# Side-chain replacements in a nanobody against AhpF

The target is AhpF from Bacillota.

Target sequence: MIQVTIPGKGTMTLKVLVLDYNGTLALDGKMFESVKDNLLQLSSFVEIHILTADTYGTVARQCKGLPVEVKVLESLDHTTEKADYLLQFNNQEIIAIGNGANDQLMLERAHLGIAVIGLEGASIQTLLSADLVVNRIEDAFGLLIVTQRLKATLRR

Starting nanobody, numbered sequentially along the chain: EVQLVESGGGVVQPGGSLRLSCAASGFIISNHGNYWYRQAAGIERELIASINREGNTFYVDSVKGRFTISRDNSENTMYLQMNSLRAEDTGLYYCASLVFDDDDGYITFEFYWGQGTLVTVSS

Computed backbone of the complex, before any changes:
Amino acid sequence: MIQVTIPGKGTMTLKVLVLDYNGTLALDGKMFESVKDNLLQLSSFVEIHILTADTYGTVARQCKGLPVEVKVLESLDHTTEKADYLLQFNNQEIIAIGNGANDQLMLERAHLGIAVIGLEGASIQTLLSADLVVNRIEDAFGLLIVTQRLKATLRR
Amino acid sequence: EVQLVESGGGVVQPGGSLRLSCAASGFIISNHGNYWYRQAAGIERELIASINREGNTFYVDSVKGRFTISRDNSENTMYLQMNSLRAEDTGLYYCASLVFDDDDGYITFEFYWGQGTLVTVSS
């Protein structure tokens, strides 16, 4: 788990990390190497789930060697499907990270929603639905590893 | 010093069972990420099972339902219970741990390997 006490908001106890793939963890189907290292590190603290349409057919190969669950989206409405994936977990324990318009509901429903601008950009609607916005995926992982940054950003 | 020592490998017939052990020293095994990897001849090591600090487990599809990762904190030891063994489970089995160290708010991670224990499944 990742536990942080935020002045003015209380204590967060986070156990599940749900991640969008393309535009968040990867560009053009290829996961950044720094992301692979961070995912292995975070897997010591949280259960990790990657949601993807798998448009490039590469996600299984890119996730090989990582202790992560991969969910390939099956419906035509990915926005609803991503958000519904969270219903299997305790909402108060969920971190969600994404960038695209179809991540909006997922970030809104998660206890901690983080929007990543990245190289692909981010949907304005998704930015407004998140609790935090970061420029790069490495900065999002940094908030989870160095929780003093998370406390500083969210405290009232 | 950090050390991981595997044991419990051997020769077994298809359908049989083995329990592998990984004794840890120099760190508390339950405080870190713990892993079993397998290496068949001519193939790179592959992750097959893991258990995190919270006790959450992960298994690759080829071993789900047959293998169980666990640990005993009083013995500082991780286990892999392997049931319904198949010929394709033959290989060198490594335990591994991702040990973190917090140095004044800078967290570093180091990956440690055991030496491996051989499992042979043959009729």
């Amino acid at each position: 788990m990742i536990q942080v006490t935020i002045p003015g908001k209380g204590t967060m106890t986070l156990k599940v990390l749900v991640l969008d793939y393309n535009g968040t963890l990867a560009l053009d189907g290829k996961m950044f190497e720094s992301v692979k290292d961070n995912l292995l590190q975070l897997s010591s603290f949280v259960e990790i789930h990657i949601l993807t349409a798998d448009t490039y057919g590469t996600v299984a190969r890119q996730c090989k060697g990582l202790p992560v669950e991969v969910k390939v989206l099956e419906s035509l409405d990915h926005t609803t499907e991503k958000a519904d994936y969270l219903l299997q977990f305790n909402n108060q324990e969920i971190i969600a990270i994404g960038n695209g318009a179809n991540d909006q509901l997922m970030l809104e429903r998660a206890h901690l929603g983080i929007a990543v601008i990245g190289l692909e950009g981010a949907s304005i609607q998704t930015l407004l639905s998140a609790d935090l916005v970061v420029n790069r995926i490495e900065d999002a992982f940094g908030l989870l590893i160095v929780t003093q940054r998370l406390k500083a950003t969210l405290r009232r | 010093e950090v050390q991981l020592v595997e044991s419990g490998g051997g020769v077994v017939q298809p359908g049989g069972s083995l329990r592998l052990s990984c004794a840890a020293s120099g760190f508390i095994i339950s405080n870190h990420g713990n892993y079993w990897y397998r290496q068949a001849a001519g193939i790179e090591r592959e992750l097959i099972a893991s258990i995190n600090r919270e006790g959450n487990t992960f298994y690759v599809d080829s071993v789900k339902g047959r293998f169980t990762i666990s640990r005993d904190n009083s013995e500082n030891t991780m286990y892999l219970q392997m049931n319904s063994l198949r010929a394709e489970d033959t290989g060198l089995y490594y335990c591994a741990s991702l040990v973190f160290d917090d140095d004044d708010g800078y967290i570093t991670f180091e990956f440690y390997w055991g030496q491996g224990t051989l499992v042979t499944v043959s009729s």

All structures and binding outcomes described here are predicted rather than measured.

## CDR2, CDR1 and the target helix around S44

The first step, R53T, favorably shifts predicted binding when placed in the starting nanobody. In CDR2, R53 lies against target S44 and F45 and shares a backbone-to-backbone hydrogen bond with S44. Threonine keeps that bond and trades the packing for a side-chain bond to the S44 backbone, which apparently outweighs the loss of a bond between binder N52 and target S43. This variant becomes the template, the best design so far and the basis for further replacements.

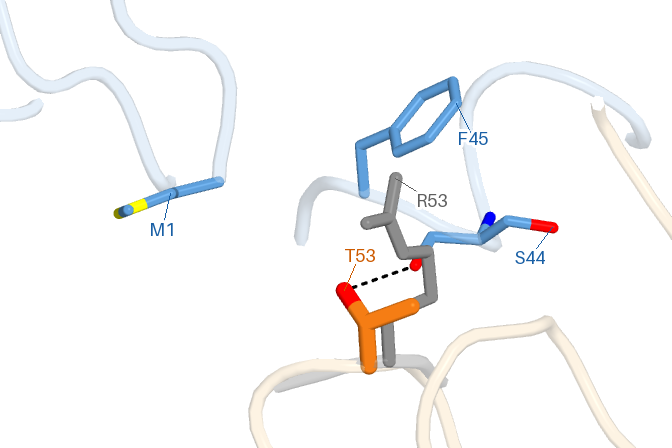
R53T beside target M1, S44 and F45, with the old side chain gray, the new one orange and target residues blue. These views use one predicted model apiece and draw its polar contacts as dashes; the discussion ignores those that don't recur across predictions.

The N52Y change seems to hurt predicted binding severely. Binder N52 rests on target S44, whereas the tyrosine variant cannot be placed reliably on the target. An aromatic ring may be too large for this part of CDR2.

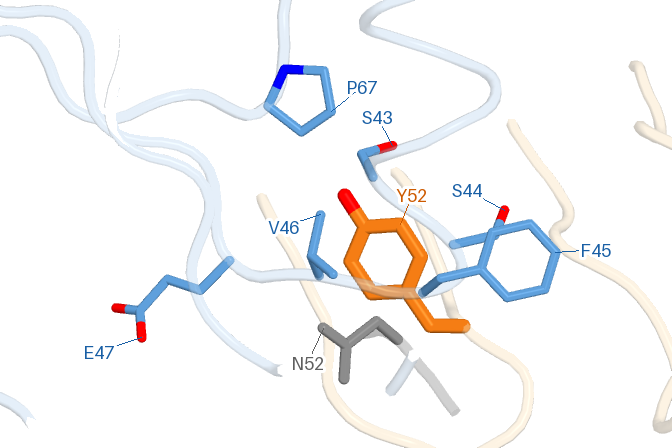
N52Y with target residues S43 to E47 and P67.

With Y35T in CDR1, modelled affinity worsens sharply. The tyrosine leans on target L40 and hydrogen-bonds to S44, and without it no dependable complex emerges. Threonine also carries a hydroxyl, but probably lacks the reach to serve either partner.

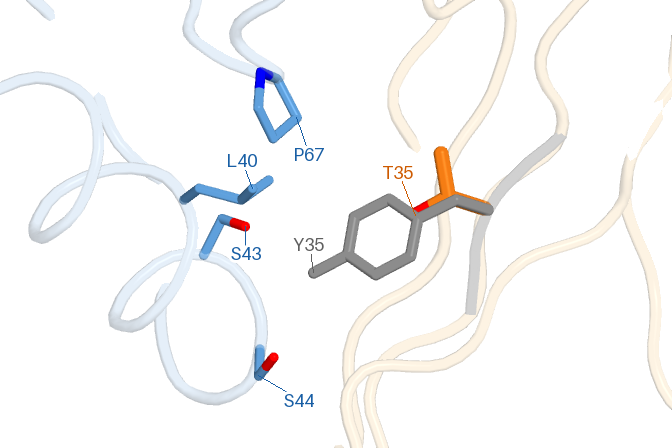
Y35T, overlaid on the earlier design's pose, near target L40, S43, S44 and P67.

Compared with the template, the binder carrying S50Y in CDR2 shows a loss of predicted affinity. Serine only grazes target P67, while tyrosine packs against S43 and P67 and bonds to the S43 and S44 backbones. Further contacts appear elsewhere, so the contacts do not explain the loss. The template still carries R53T alone.

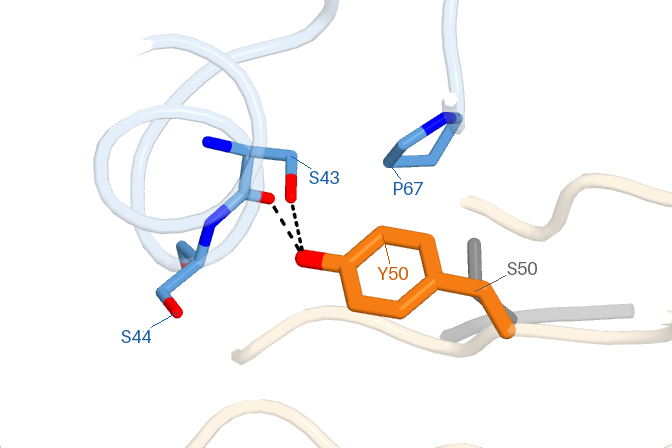
S50Y beside target S43, S44 and P67.

## CDR2 and CDR3 between target M1, F45 and P67

E54A/I107R, when placed in the template, shifts computed binding favorably. In CDR2, alanine stays against target M1 but gives up the glutamate's bond to its backbone. Binder T53 now bonds there instead, and binder N56 meets target E47. In CDR3, R107 keeps the isoleucine's contact with target F45 but loses I145. This step cannot apportion the gain, and both replacements are carried forward.

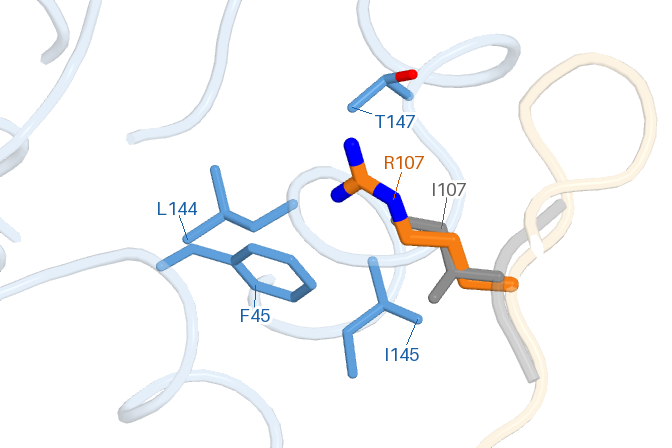
I107R among target F45, L144, I145 and T147.

The F58S/F100W change is predicted to hurt greatly. In CDR2, F58 spans target P67, V68 and E69, of which serine reaches only P67. In CDR3, W100 meets target F45 as phenylalanine does. Binder T53 also loses its bond to target M1. Removal of the broad ring at 58 is a plausible cause, though the tryptophan may contribute.

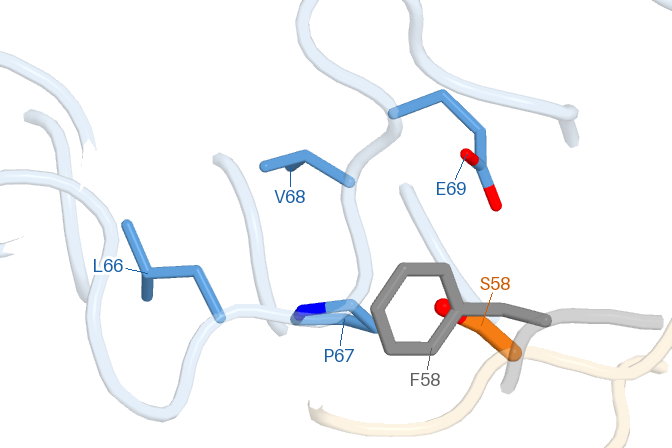
F58S alongside target L66, P67, V68 and E69.

With T53M, expected affinity worsens. Methionine keeps the backbone-to-backbone bond with target S44 and packs against S44 and F45, much as the original arginine does. It cannot reproduce the threonine hydroxyl's bonds to the target M1 and S44 backbones, which suggests that these are worth more than the added packing.

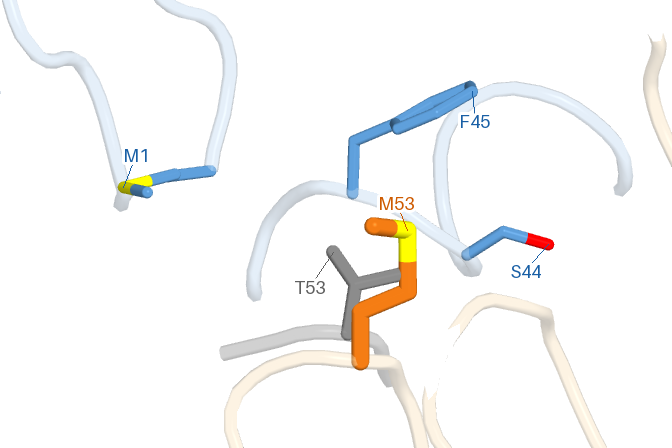
T53M beside target M1, S44 and F45.

Relative to the template, the N52E/T53I binder shows a loss of modelled affinity. Glutamate still touches target S44 but lacks the asparagine's contact with F45 and its bond to the V46 backbone. Isoleucine branches like threonine, yet exchanges the hydroxyl's bonds for packing, as methionine does. Either loss could be responsible.

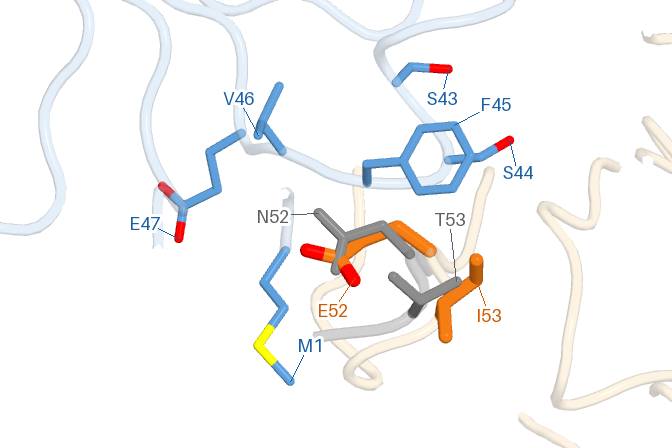
N52E/T53I with target M1 and S43 to E47.

## CDR3 and its neighbors over target L40, Q41 and F45

F58L/F109N, placed in the template, shifts predicted binding very unfavorably. Binder F58 covers target P67 to E69, and F109 in CDR3 lies across target Q41, F45 and I145. With both rings gone, no convincing binding arrangement is found, and the two effects cannot be separated here.

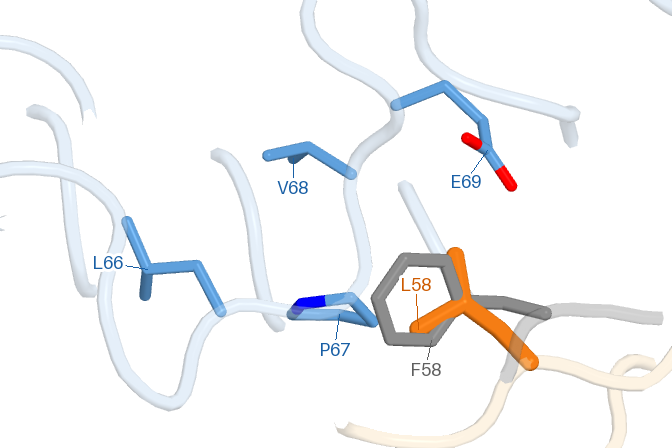
F58L alongside target L66 to E69.

The G33P/L98Y change seems to hurt computed binding badly. In CDR1, proline presses on target S44, which glycine scarcely reaches. In CDR3, tyrosine retains the leucine's packing against target L40 and Q41 and adds a bond to Q41. Other bonds form too, but binder Y35, L47 and T53 lose contacts with target S43, L66 and M1, respectively. The added bulk may disturb how the nanobody sits.

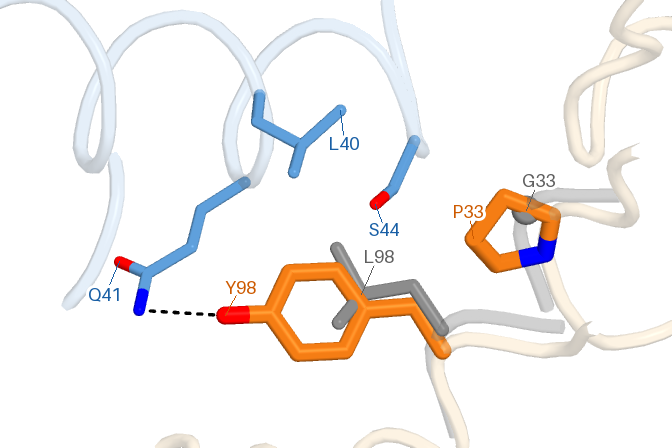
G33P/L98Y facing target L40, Q41 and S44.

With G33Q/F109Q, predicted affinity worsens steeply. One glutamine replaces the glycine beside target S44, and the other replaces the ring over target Q41, F45 and I145. The variant's placement is too uncertain to interpret, although crowding at binder position 33 would fit both this step and the previous one.

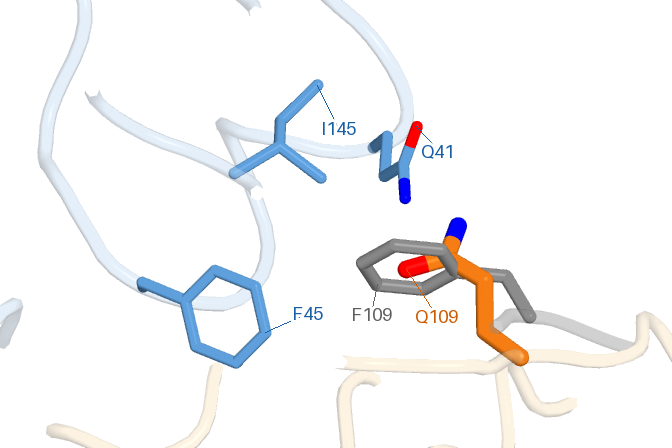
F109Q near target Q41, F45 and I145.

Compared with the template, the binder carrying Y106F in CDR3 shows essentially no change in expected affinity. The ring remains on target V146, while contact with Q148 disappears along with the hydroxyl, suggesting that this contact contributes little. The replacement is not adopted.

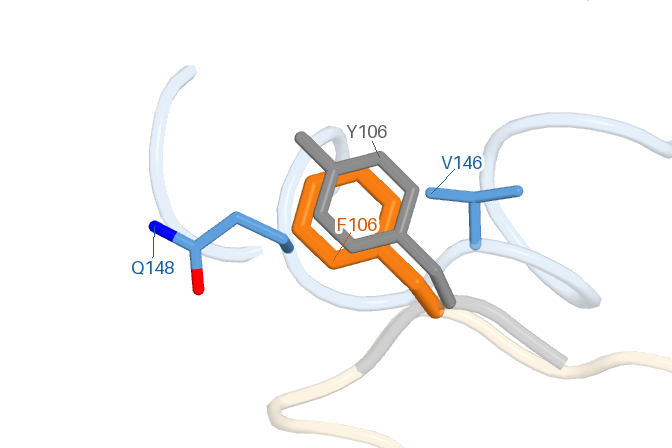
Y106F beside target V146 and Q148.

T53S/F109N, introduced into the template, shifts modelled binding unfavorably. Serine preserves the threonine's hydrogen bonds to target M1 and S44. Asparagine stays on target Q41 and bonds to it, but no longer reaches F45 or I145. The visible losses are at binder position 109, though that does not establish them as the cause.

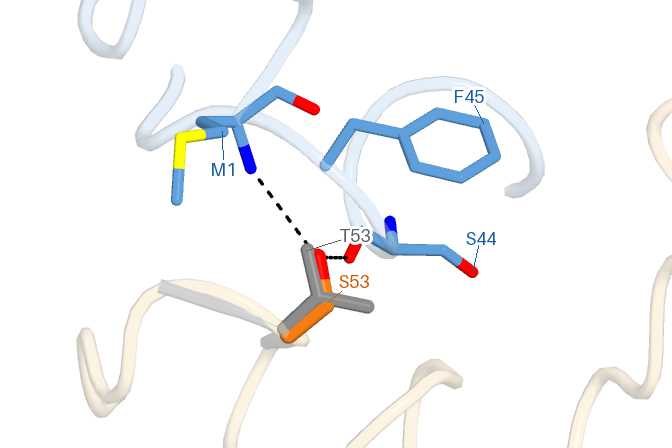
T53S beside target M1, S44 and F45.

The Y35D/G105D change is expected to hurt severely. Aspartate at 35 makes no lasting contact, forfeiting the tyrosine's packing against target L40 and its bonds to L40, S43 and S44. In CDR3, G105 shares a backbone bond with target T147, whereas D105 merely brushes V146 and Q148, and binder Y106 and R107 lose packing too. The result agrees with Y35T, although both replacements may contribute.

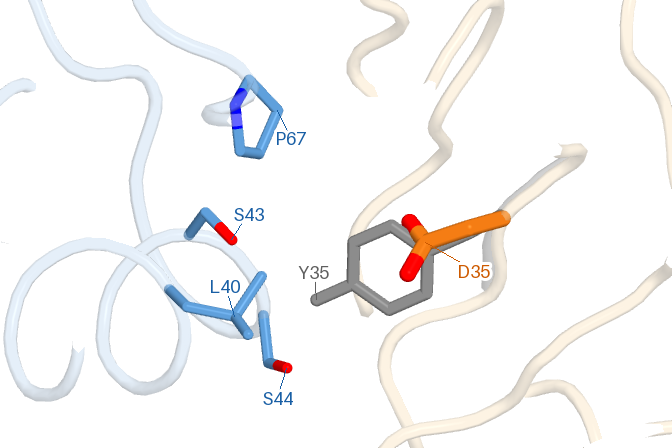
Y35D near target L40, S43, S44 and P67.

With F109N alone, predicted affinity is roughly maintained, and the template stays unchanged. Asparagine again exchanges contact with target F45 and I145 for a bond to Q41. Binder T53 now touches target F45 and binder F100 touches target Q41, perhaps compensating. The earlier losses involving F109N therefore point toward T53S and F58L, alone or in combination with it. At 53, the threonine methyl may matter as well as the hydroxyl.

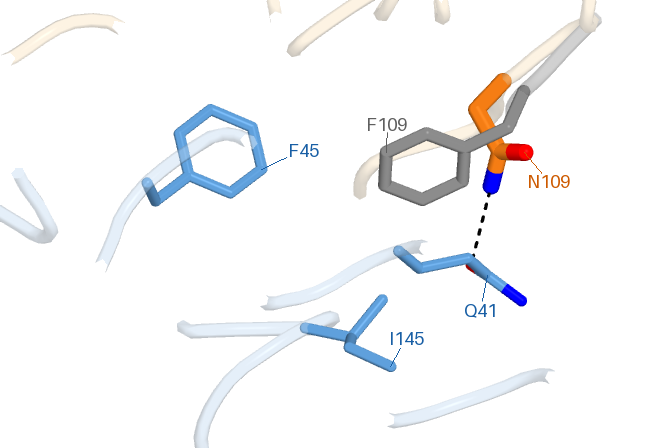
F109N near target Q41, F45 and I145.

## CDR3 and the target segment from I145 to Q148

Relative to the template, the Y106M/F111M binder shows a gain in computed affinity. Methionine at 106 abandons the tyrosine's contacts with target V146 and Q148 and finds no stable partner, while position 111 only skims target L40 with either side chain. Binder R107 gains contact with target I145, but the contacts offer little explanation for the improvement. Both replacements enter the template, with neither credited individually.

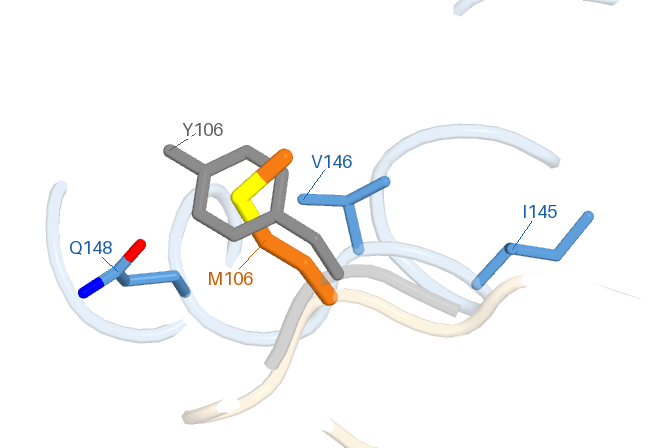
Y106M beside target I145, V146 and Q148.

R107I, when placed in this template, favorably shifts predicted binding and is kept. Both side chains lie against target I145, but the nonpolar isoleucine is probably the better match. CDR2 also gains packing, with binder N52 and T53 against target F45 and binder A54 against target K15. Because this restores the starting residue, the earlier E54A/I107R gain likely comes from E54A, although the background has since changed.

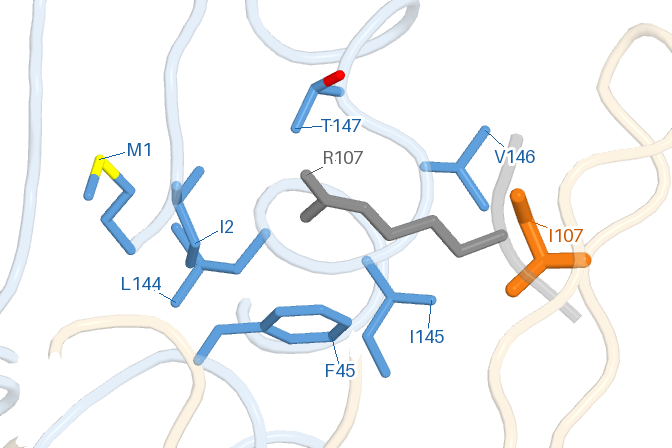
R107I among target M1, F45 and L144 to T147.

## What the predictions favor at this site

The best design overall carries R53T/E54A/Y106M/F111M. It is predicted to bind far better than the starting nanobody, and its interface is modelled with confidence.

Its sequence is: EVQLVESGGGVVQPGGSLRLSCAASGFIISNHGNYWYRQAAGIERELIASINTAGNTFYVDSVKGRFTISRDNSENTMYLQMNSLRAEDTGLYYCASLVFDDDDGMITFEMYWGQGTLVTVSS

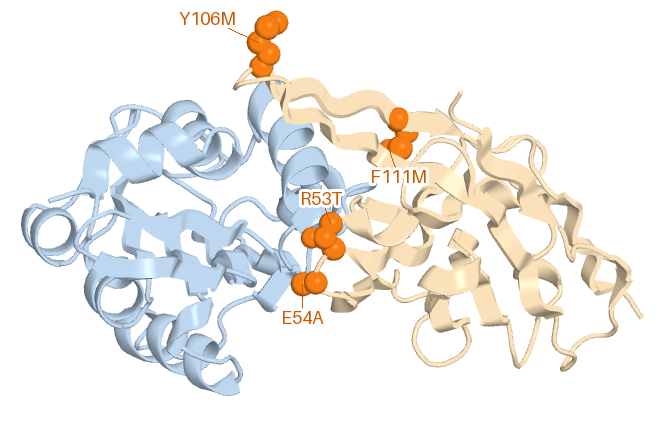
The whole final complex, with the target pale blue, the binder pale orange and side chains that differ from the start as orange spheres.

The predictions favor a binder that combines packing with hydrogen bonds along the target helix from L40 to F45. Binder position 35 calls for tyrosine, which covers target L40 and bonds to S43 and S44. CDR2 does best with compact residues: asparagine at 52, probably alanine at 54, and threonine at 53, which bonds to the target M1 and S44 backbones while touching F45.

Around this center, the favored side chains are mostly nonpolar. Binder F58 covers target P67 to E69, and binder L98, F100 and I107 meet target L40 and Q41, F45, and I145, respectively. The best design also has a hydrogen bond from binder N56 to target E47 and a salt bridge from framework K64 to target E69, neither tested by replacement. Binder positions 106, 109 and 111 tolerate some change.

The predictions disfavor short side chains at binder position 35, tyrosine at 50 or 52, and long side chains at 53. Paired replacements also suggest, less firmly, keeping the ring at 58 and avoiding extra bulk at 33 and 98. Added contacts alone are a poor guide to predicted affinity on this surface.